# Designing a minibinder against wheat glutathione S-transferase

The target is the C-terminal domain of a glutathione S-transferase from Triticum aestivum.

Target sequence: DIKTKGLDLQIANIVCSSIQPLQGYGVIGLHEGRLSPDESLEVVQRYIDKGFRAIEKLLDGCDSKYCVGDEVHLGDVCLAPQIHAAINRFQIDMTKYPILSRLHDAYMKIPAFQAALPQNQPDAPS

Starting binder sequence: SEEERRKYARKLLKKAMKQFEDSDGSNSPKREALIYLIARIQFWLAYGDDSSFDYIVEEFRKAIQ

Folding the sequences together gives this model.
Amino acid sequence: DIKTKGLDLQIANIVCSSIQPLQGYGVIGLHEGRLSPDESLEVVQRYIDKGFRAIEKLLDGCDSKYCVGDEVHLGDVCLAPQIHAAINRFQIDMTKYPILSRLHDAYMKIPAFQAALPQNQPDAPS
Amino acid sequence: SEEERRKYARKLLKKAMKQFEDSDGSNSPKREALIYLIARIQFWLAYGDDSSFDYIVEEFRKAIQ
């Protein structure tokens, strides 16, 4: 319905238009020597936290399998890689985000997300 | 530059997201390929380096015809 589609797109936009670009600036800053590793991590963590807290508020009371229901939607496809990177590269403590933590467990069972994991690629980063 | 490659990857991501929204169905091979593609691009944006950029462009071509 319209409310469900609006929520789904709002979640997708937070990840792909708010978190991801600012995360990228922190990573580029590290790679170009403008930020130390600690400075880069702190900046990225701050932007991830702000986005995850906003998403937690939008999903407050949600008990569905995925973010807006029992089928994978765009919001889920955006969330799954973001949560994985938050945990495994950017050291985010997911205990602060109980809904996203539940969603992460569900996403990691989906073959398409498993196949996309960076360690499963021939071009895996070193 | 890395900034230019990341900007291009985000452009590819938006195109893939639009096709996913337009597909609006479940269990189709195209929809599964788009899920993989979108996730692959986002993982590259989070984890990847410049040496793996060409793989993302190739994955986009495979999924988007």
């Amino acid at each position: 319905d319209i409310k469900t589609k609006g929520l789904d797109l709002q979640i997708a936009n937070i990840v792909c238009s708010s978190i991801q670009p600012l995360q990228g600036y922190g990573v580029i800053g590290l790679h170009e020597g403008r930020l130390s590793p600690d400075e880069s991590l702190e900046v990225v963590q701050r932007y991830i936290d702000k986005g995850f807290r906003a998403i937690e508020k939008l999903l407050d009371g949600c008990d569905s399998k995925y973010c807006v229901g029992d089928e994978v939607h765009l919001g889920d496809v955006c969330l799954a890689p973001q949560i994985h990177a938050a945990i495994n590269r950017f050291q985010i403590d997911m205990t602060k985000y109980p809904i996203l933590s539940r969603l992460h467990d569900a996403y990691m069972k989906i073959p398409a997300f498993q196949a996309a994991l960076p360690q499963n690629q021939p071009d895996a980063p070193s | 530059s890395e900034e230019e490659r990341r900007k291009y990857a985000r452009k590819l991501l938006k195109k893939a997201m639009k096709q996913f929204e337009d597909s609006d169905g479940s269990n189709s091979p195209k929809r599964e390929a788009l899920i993989y593609l979108i996730a692959r691009i986002q993982f590259w944006l989070a984890y990847g380096d410049d040496s793996s950029f060409d793989y993302i462009v190739e994955e986009f071509r495979k999924a988007i015809q």

All structures and outcomes here are computed predictions, and none has been tested by experiment.

## The first two binder helices

Would p.Arg6Lys/p.Ile35Tyr/p.Ile38Ala be a gain or a loss relative to the template, meaning the best design so far and at present the starting binder?

Result: A large predicted loss. In the template, binder Arg6 rests against target Ile28, while binder Ile35 and Ile38 share target Val77, with Ile35 also reaching target Ala112 and Phe113. This candidate cannot be placed reliably on the target, so its contacts are unknown. Tyrosine may crowd the nonpolar patch while alanine leaves a gap, but no single swap can be blamed.

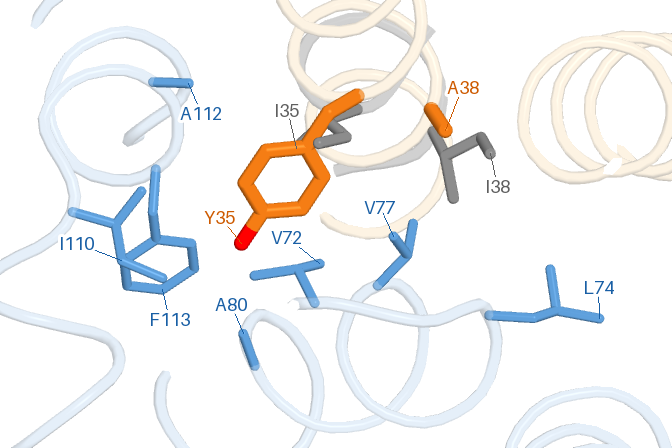
The p.Ile35Tyr/p.Ile38Ala swaps near target Val77, Ala112 and Phe113, with old side chains in gray, new ones in orange and target residues in blue. The close-ups each come from a single predicted structure, whose polar contacts are dashed; a bond that most other predictions lack is treated as absent in the text.

Does p.Arg6Glu leave binding unchanged?

Result: No, predicted binding goes down. Binder Glu6 finds no stable partner where arginine lay against target Ile28, and binder Glu2 lets go of target Ile28 and His31. The shorter, acidic side chain probably covers this nonpolar spot less well than arginine's long stem.

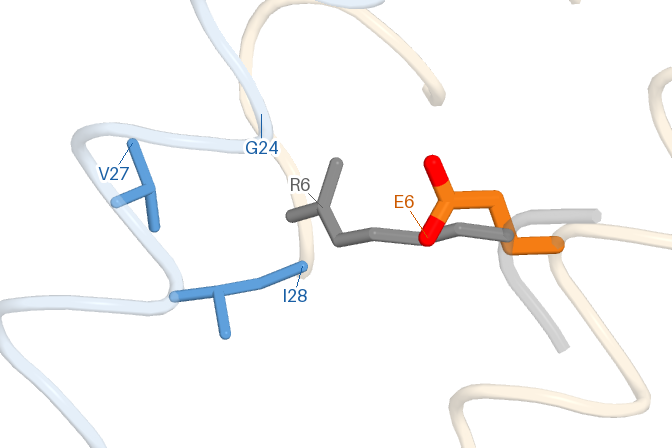
The p.Arg6Glu swap beside target Gly24, Val27 and Ile28.

Is the binder improved by p.Leu13Asn?

Result: It appears not; modelled binding worsens. Binder Leu13 sits against target Cys16, which asparagine only grazes, and binder Met17 loses target Cys78. Leucine and asparagine are similar in size, suggesting that a polar amide is a poor match for this hydrophobic surface.

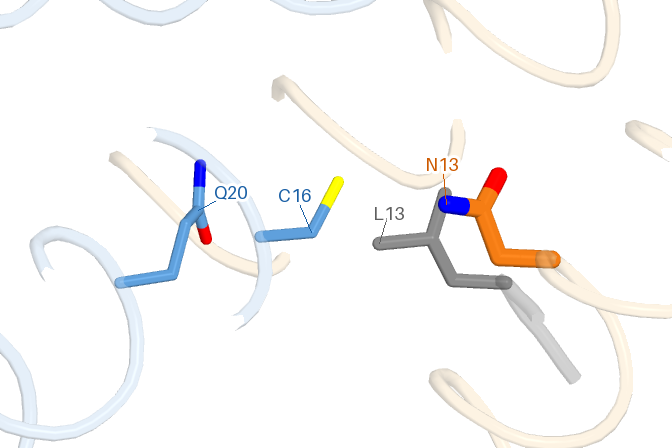
The p.Leu13Asn swap beside target Cys16 and Gln20.

Is p.Ala39Thr deleterious to binding?

Result: Yes, it is predicted to be deleterious. Binder Ala39 touches target Phe113, and threonine adds target Pro81 and Ala116, so wider contact is not automatically better. The cost may come from burying a hydroxyl among nonpolar groups, or from the hydrogen bond that binder Tyr47 loses to the backbone of target His84.

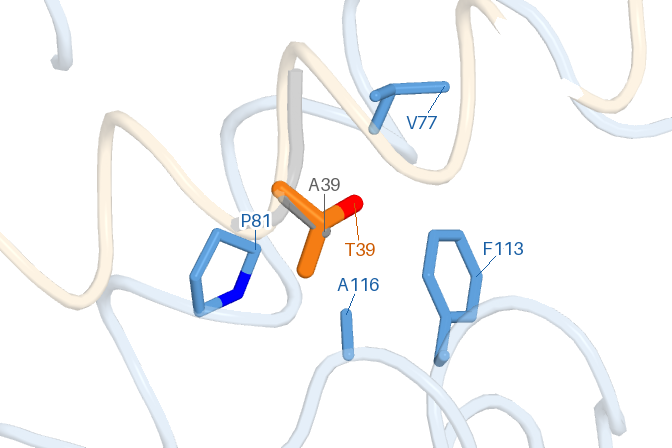
The p.Ala39Thr swap among target Val77, Pro81, Phe113 and Ala116.

True or false: with p.Arg10Glu, the binder is no longer expected to bind as well as the template?

Result: True, it is expected to bind less well. Either residue at binder position 10 only brushes target Pro21, so the local contacts do not explain the drop. Binder Glu2 again loses target Ile28 and His31, hinting that the charge reversal shifts the start of the first helix.

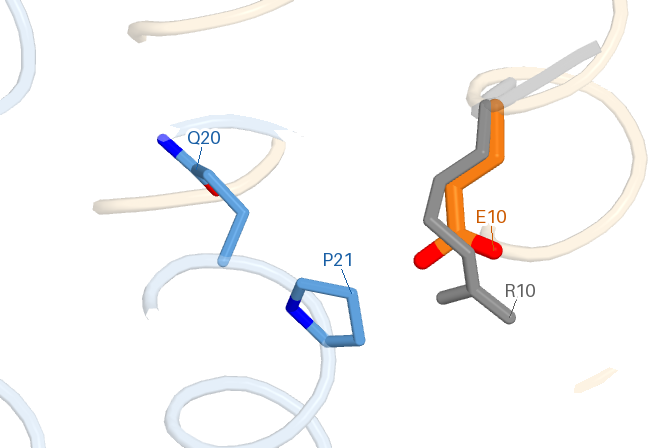
The p.Arg10Glu swap near target Gln20 and Pro21.

Would p.Met17Tyr be a gain or a loss for binding?

Result: A large loss in computed binding. Like methionine, binder Tyr17 meets target Cys16, Leu74 and Cys78. Elsewhere, binder Gln42 loses its hydrogen bond to the backbone of target Val77. The unchanged local partners offer no clear explanation, though a rigid ring may fit them less comfortably than a flexible chain.

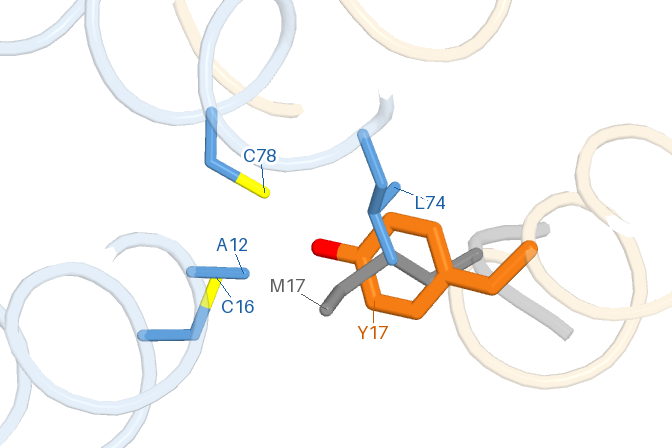
The p.Met17Tyr swap among target Ala12, Cys16, Leu74 and Cys78.

## Around target Pro81 and the neighbouring helices

Does p.Glu21Val/p.Ala39Val/p.Tyr47Asn leave binding unchanged?

Result: No, predicted binding falls. Binder Val21 keeps the contact with target Leu74, and binder Val39 adds target Pro81 and Ala116, as threonine does. Binder Asn47 hydrogen-bonds to target Arg89 but gives up tyrosine's bonds to His84 and its packing against His84, Ala85, Arg89 and Pro118. Losing that ring is a plausible cause, although the swaps are not separated here.

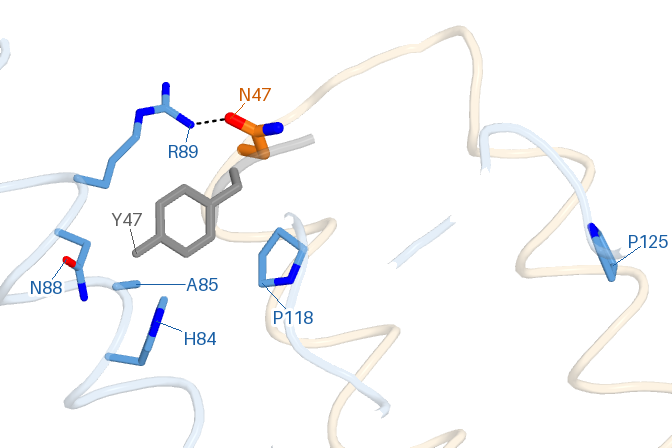
The p.Tyr47Asn swap beside target His84, Ala85, Arg89 and Pro118.

Is the binder improved by p.Ala39Met/p.Phe43Tyr/p.Ser52Gly?

Result: It appears so; predicted binding rises, and this candidate replaces the starting binder as the template. Where alanine reached only target Phe113, binder Met39 also spans Val77, Pro81 and Ala116. Binder Tyr43 keeps phenylalanine's partners, and binder Gly52 gives up serine's contact with target Asp123. A hydrogen bond also appears between binder Lys14 and target Ser17.

Flexible methionine may fill this nonpolar hollow better than threonine or valine, which branch close to the backbone. The credit, however, belongs to the three swaps together.

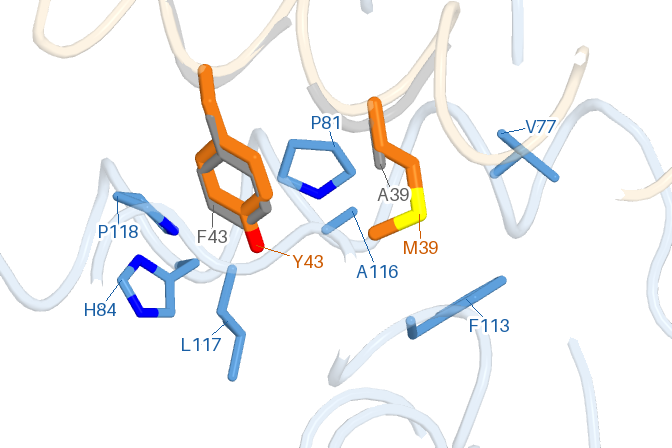
The p.Ala39Met/p.Phe43Tyr swaps among target Val77, Pro81, His84, Phe113 and Ala116.

Is p.Gln42Leu deleterious to binding?

Result: No, it is predicted to be about neutral, and the template keeps Gln42. Binder Leu42 cannot make glutamine's hydrogen bond to the backbone of target Cys78, but it still lies against Cys78 and Pro81 and adds Cys16. The extra nonpolar contact may offset the missing bond.

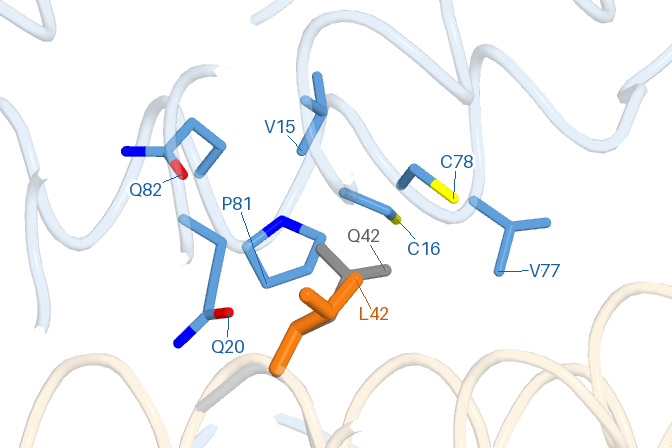
The p.Gln42Leu swap beside target Cys16, Cys78 and Pro81.

True or false: p.Glu21Gln/p.Met39Ala/p.Ala46Phe leaves predicted binding weaker than the template's?

Result: True, it is predicted to be much weaker. Binder Gln21 only skims target Leu9 and Leu74, where glutamate made firm contact, and binder Ala39 retreats to target Phe113 alone. Binder Phe46 gains target Gln20, Pro81, Gln82 and Ala85, while binder Glu2 and Arg6 lose target Ile28. Emptying the hollow at position 39 probably hurts, but the bulky new ring could also displace the binder.

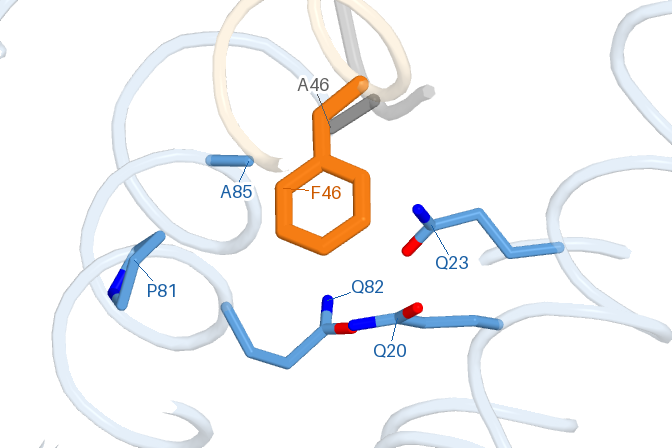
The p.Ala46Phe swap near target Gln20, Pro81, Gln82 and Ala85.

Would p.Arg6Phe/p.Glu21Thr/p.Ile38His bring a gain or a loss?

Result: A large modelled loss. Binder Phe6 keeps target Ile28 and adds Gly24, but binder Thr21 loses target Leu9 and Leu74. Binder His38 sets a polar ring against target Val77, where isoleucine offered a hydrocarbon. Binder Leu13 and Met17 also part from target Cys16 and Cys78, respectively, suggesting that the combination unsettles the first helix.

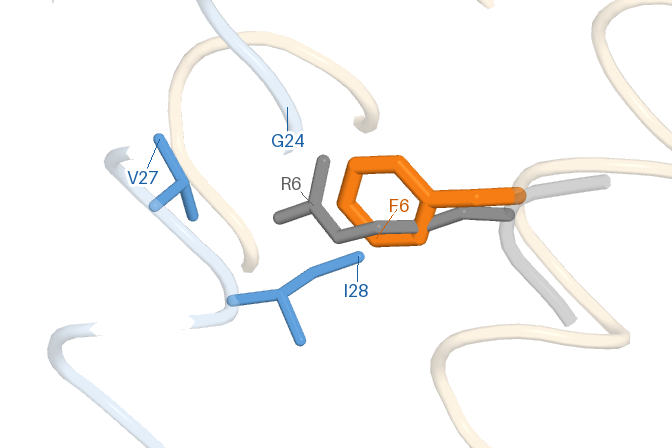
The p.Arg6Phe swap beside target Gly24, Val27 and Ile28.

## The target's C-terminal loop and nearby His84

Does p.Ser51Tyr leave binding unchanged?

Result: No, predicted binding goes up, and this candidate becomes the template. Ser51, in a binder loop, has no lasting contact with the target, whereas tyrosine lies along target Asp123, Ala124 and Pro125. Binder Tyr55 also picks up target Pro122, though a few contacts elsewhere lapse. Aromatic rings often pack well against proline and peptide backbone, which may be why this swap usefully extends the interface.

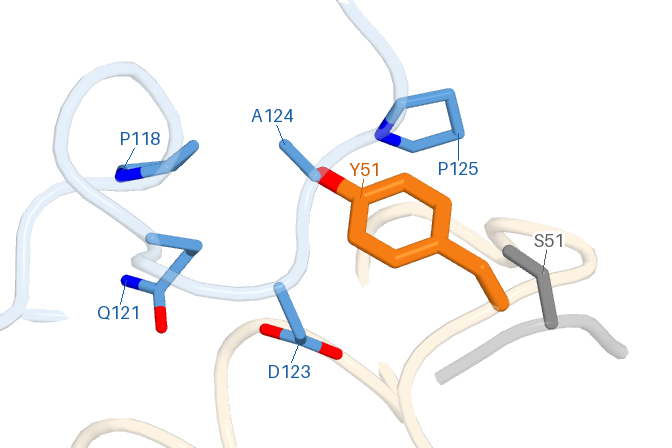
The p.Ser51Tyr swap beside target Asp123, Ala124 and Pro125.

Is the binder improved by p.Tyr51Leu?

Result: It appears not; computed binding worsens sharply. Binder Leu51 keeps target Asp123 but misses Ala124 and Pro125. Binder Arg40 turns to target Ala116, losing its hydrogen bond to Gln121 and its salt bridge with Asp123. Hydrophobicity alone seems insufficient here without the reach and flat face of the ring.

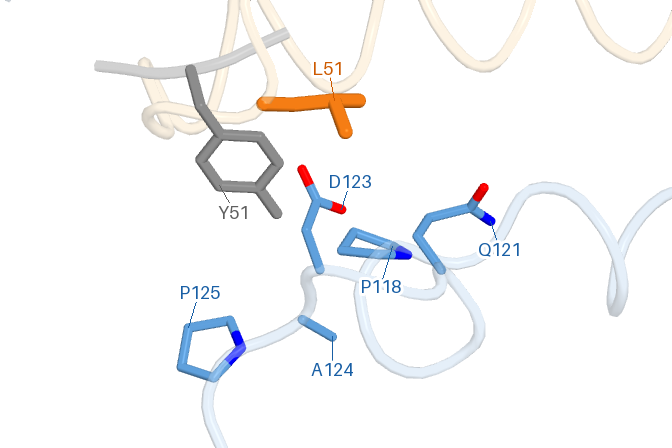
The p.Tyr51Leu swap near target Gln121, Asp123, Ala124 and Pro125.

Is p.Met17Lys/p.Glu21Ala/p.Tyr51Arg deleterious to binding?

Result: Yes, the prediction is that it does harm. Binder Lys17 brings a charge to target Cys16 and Leu74 and loses Cys78, while binder Ala21 no longer reaches target Leu9 or Leu74. Binder Arg51 trades tyrosine's broad packing for a hydrogen bond to the backbone of target Asp123. Each swap removes packing, so any of them may contribute.

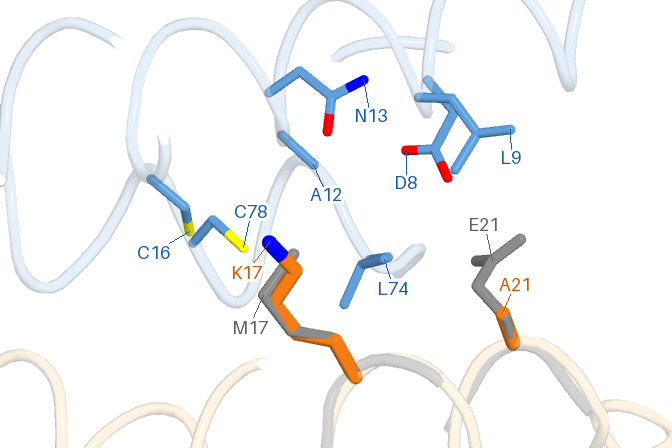
The p.Met17Lys/p.Glu21Ala swaps near target Leu9, Cys16, Leu74 and Cys78.

True or false: with p.Tyr47Phe, the binder is expected to fall short of the template?

Result: True, it is expected to bind far less well. Binder Phe47 still rests on target His84, Ala85, Arg89 and Pro118, but the hydrogen bond to His84 disappears, as does the bond from its backbone to Arg89. Binder Arg40 also loses its salt bridge with target Asp123. Since only a hydroxyl is removed, that group probably helps hold this region in position.

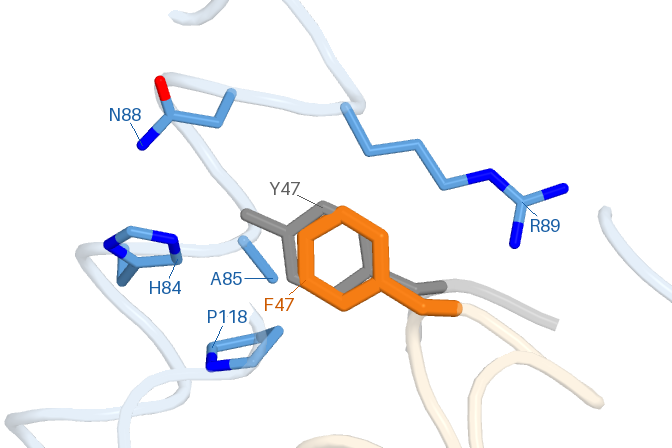
The p.Tyr47Phe swap beside target His84, Ala85, Arg89 and Pro118.

Would p.Arg40Gly be a gain or a loss for binding?

Result: A large predicted loss. Binder Arg40 lies against target Gln121, hydrogen-bonds to it and pairs with the negative charge of target Asp123. Glycine has no side chain to do any of this, and its flexibility may also weaken the binder's second helix.

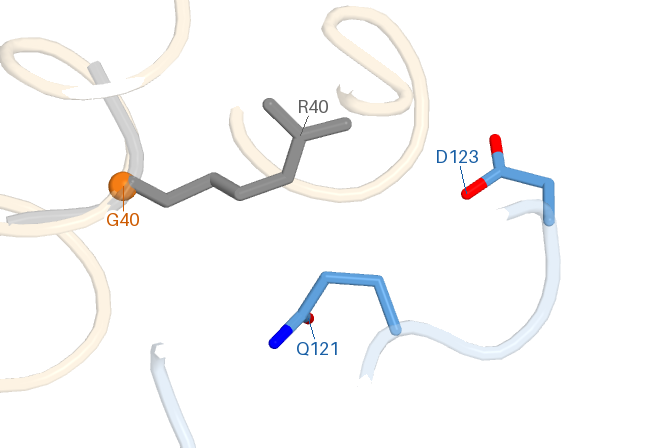
The p.Arg40Gly swap beside target Gln121 and Asp123.

Does p.Arg40Trp leave binding unchanged?

Result: No, modelled binding drops steeply. Binder Trp40 presses against target Ala116 and Gln121 but makes neither arginine's hydrogen bond nor its salt bridge, and binder Tyr51 loses target Asp123. With both a tiny and a bulky replacement faring badly, the position appears to depend on arginine's charge and hydrogen bonding.

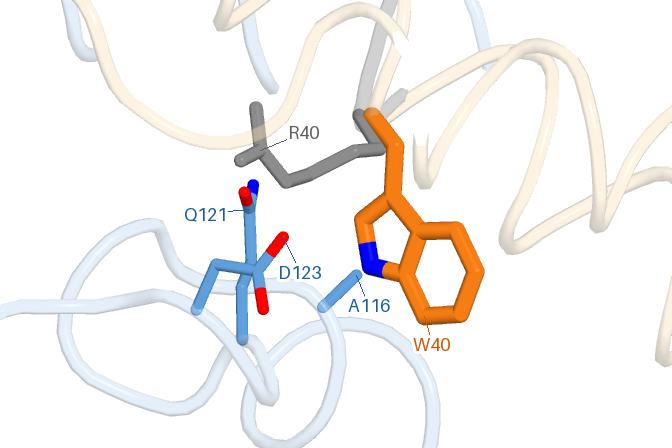
The p.Arg40Trp swap beside target Ala116, Gln121 and Asp123.

## The whole interface

The best design carries p.Ala39Met/p.Phe43Tyr/p.Ser51Tyr/p.Ser52Gly. It is predicted to bind far better than the starting binder, and its interface is modelled with confidence.

Final binder sequence: SEEERRKYARKLLKKAMKQFEDSDGSNSPKREALIYLIMRIQYWLAYGDDYGFDYIVEEFRKAIQ

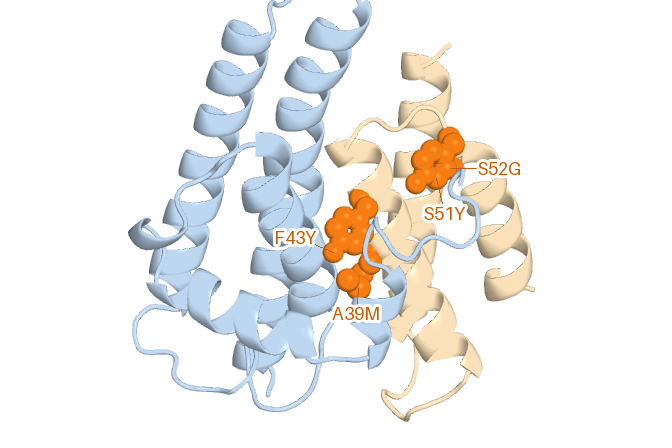
The final complex, with the target in pale blue, the binder in pale orange and side chains that differ from the start as orange spheres.

At the centre of the interface, the predictions favor nonpolar side chains that fit closely. Binder Leu13 and Met17 cover the target patch around Cys16, and binder Ile35 and Ile38 meet target Val77. Binder Met39 occupies the hollow lined by target Val77, Pro81, Phe113 and Ala116, with the ring of binder Tyr43 alongside. The evidence for Ile35, Ile38, Met39 and Tyr43 comes only from combined swaps, as does that for keeping binder Glu21. Binder position 42 accepts either glutamine or leucine.

Around that centre, the predictions favor more specific chemistry. Binder position 47 is best served by a tyrosine that both packs and hydrogen-bonds at target His84, position 40 by an arginine that engages target Gln121 and Asp123, and position 51 by a tyrosine lying along target Asp123 to Pro125.

They disfavor glutamate at binder positions 6 and 10, asparagine at 13, tyrosine at 17, threonine at 39 and leucine at 51, along with swaps that sacrifice the hydroxyl of Tyr47 or the polar contacts of Arg40.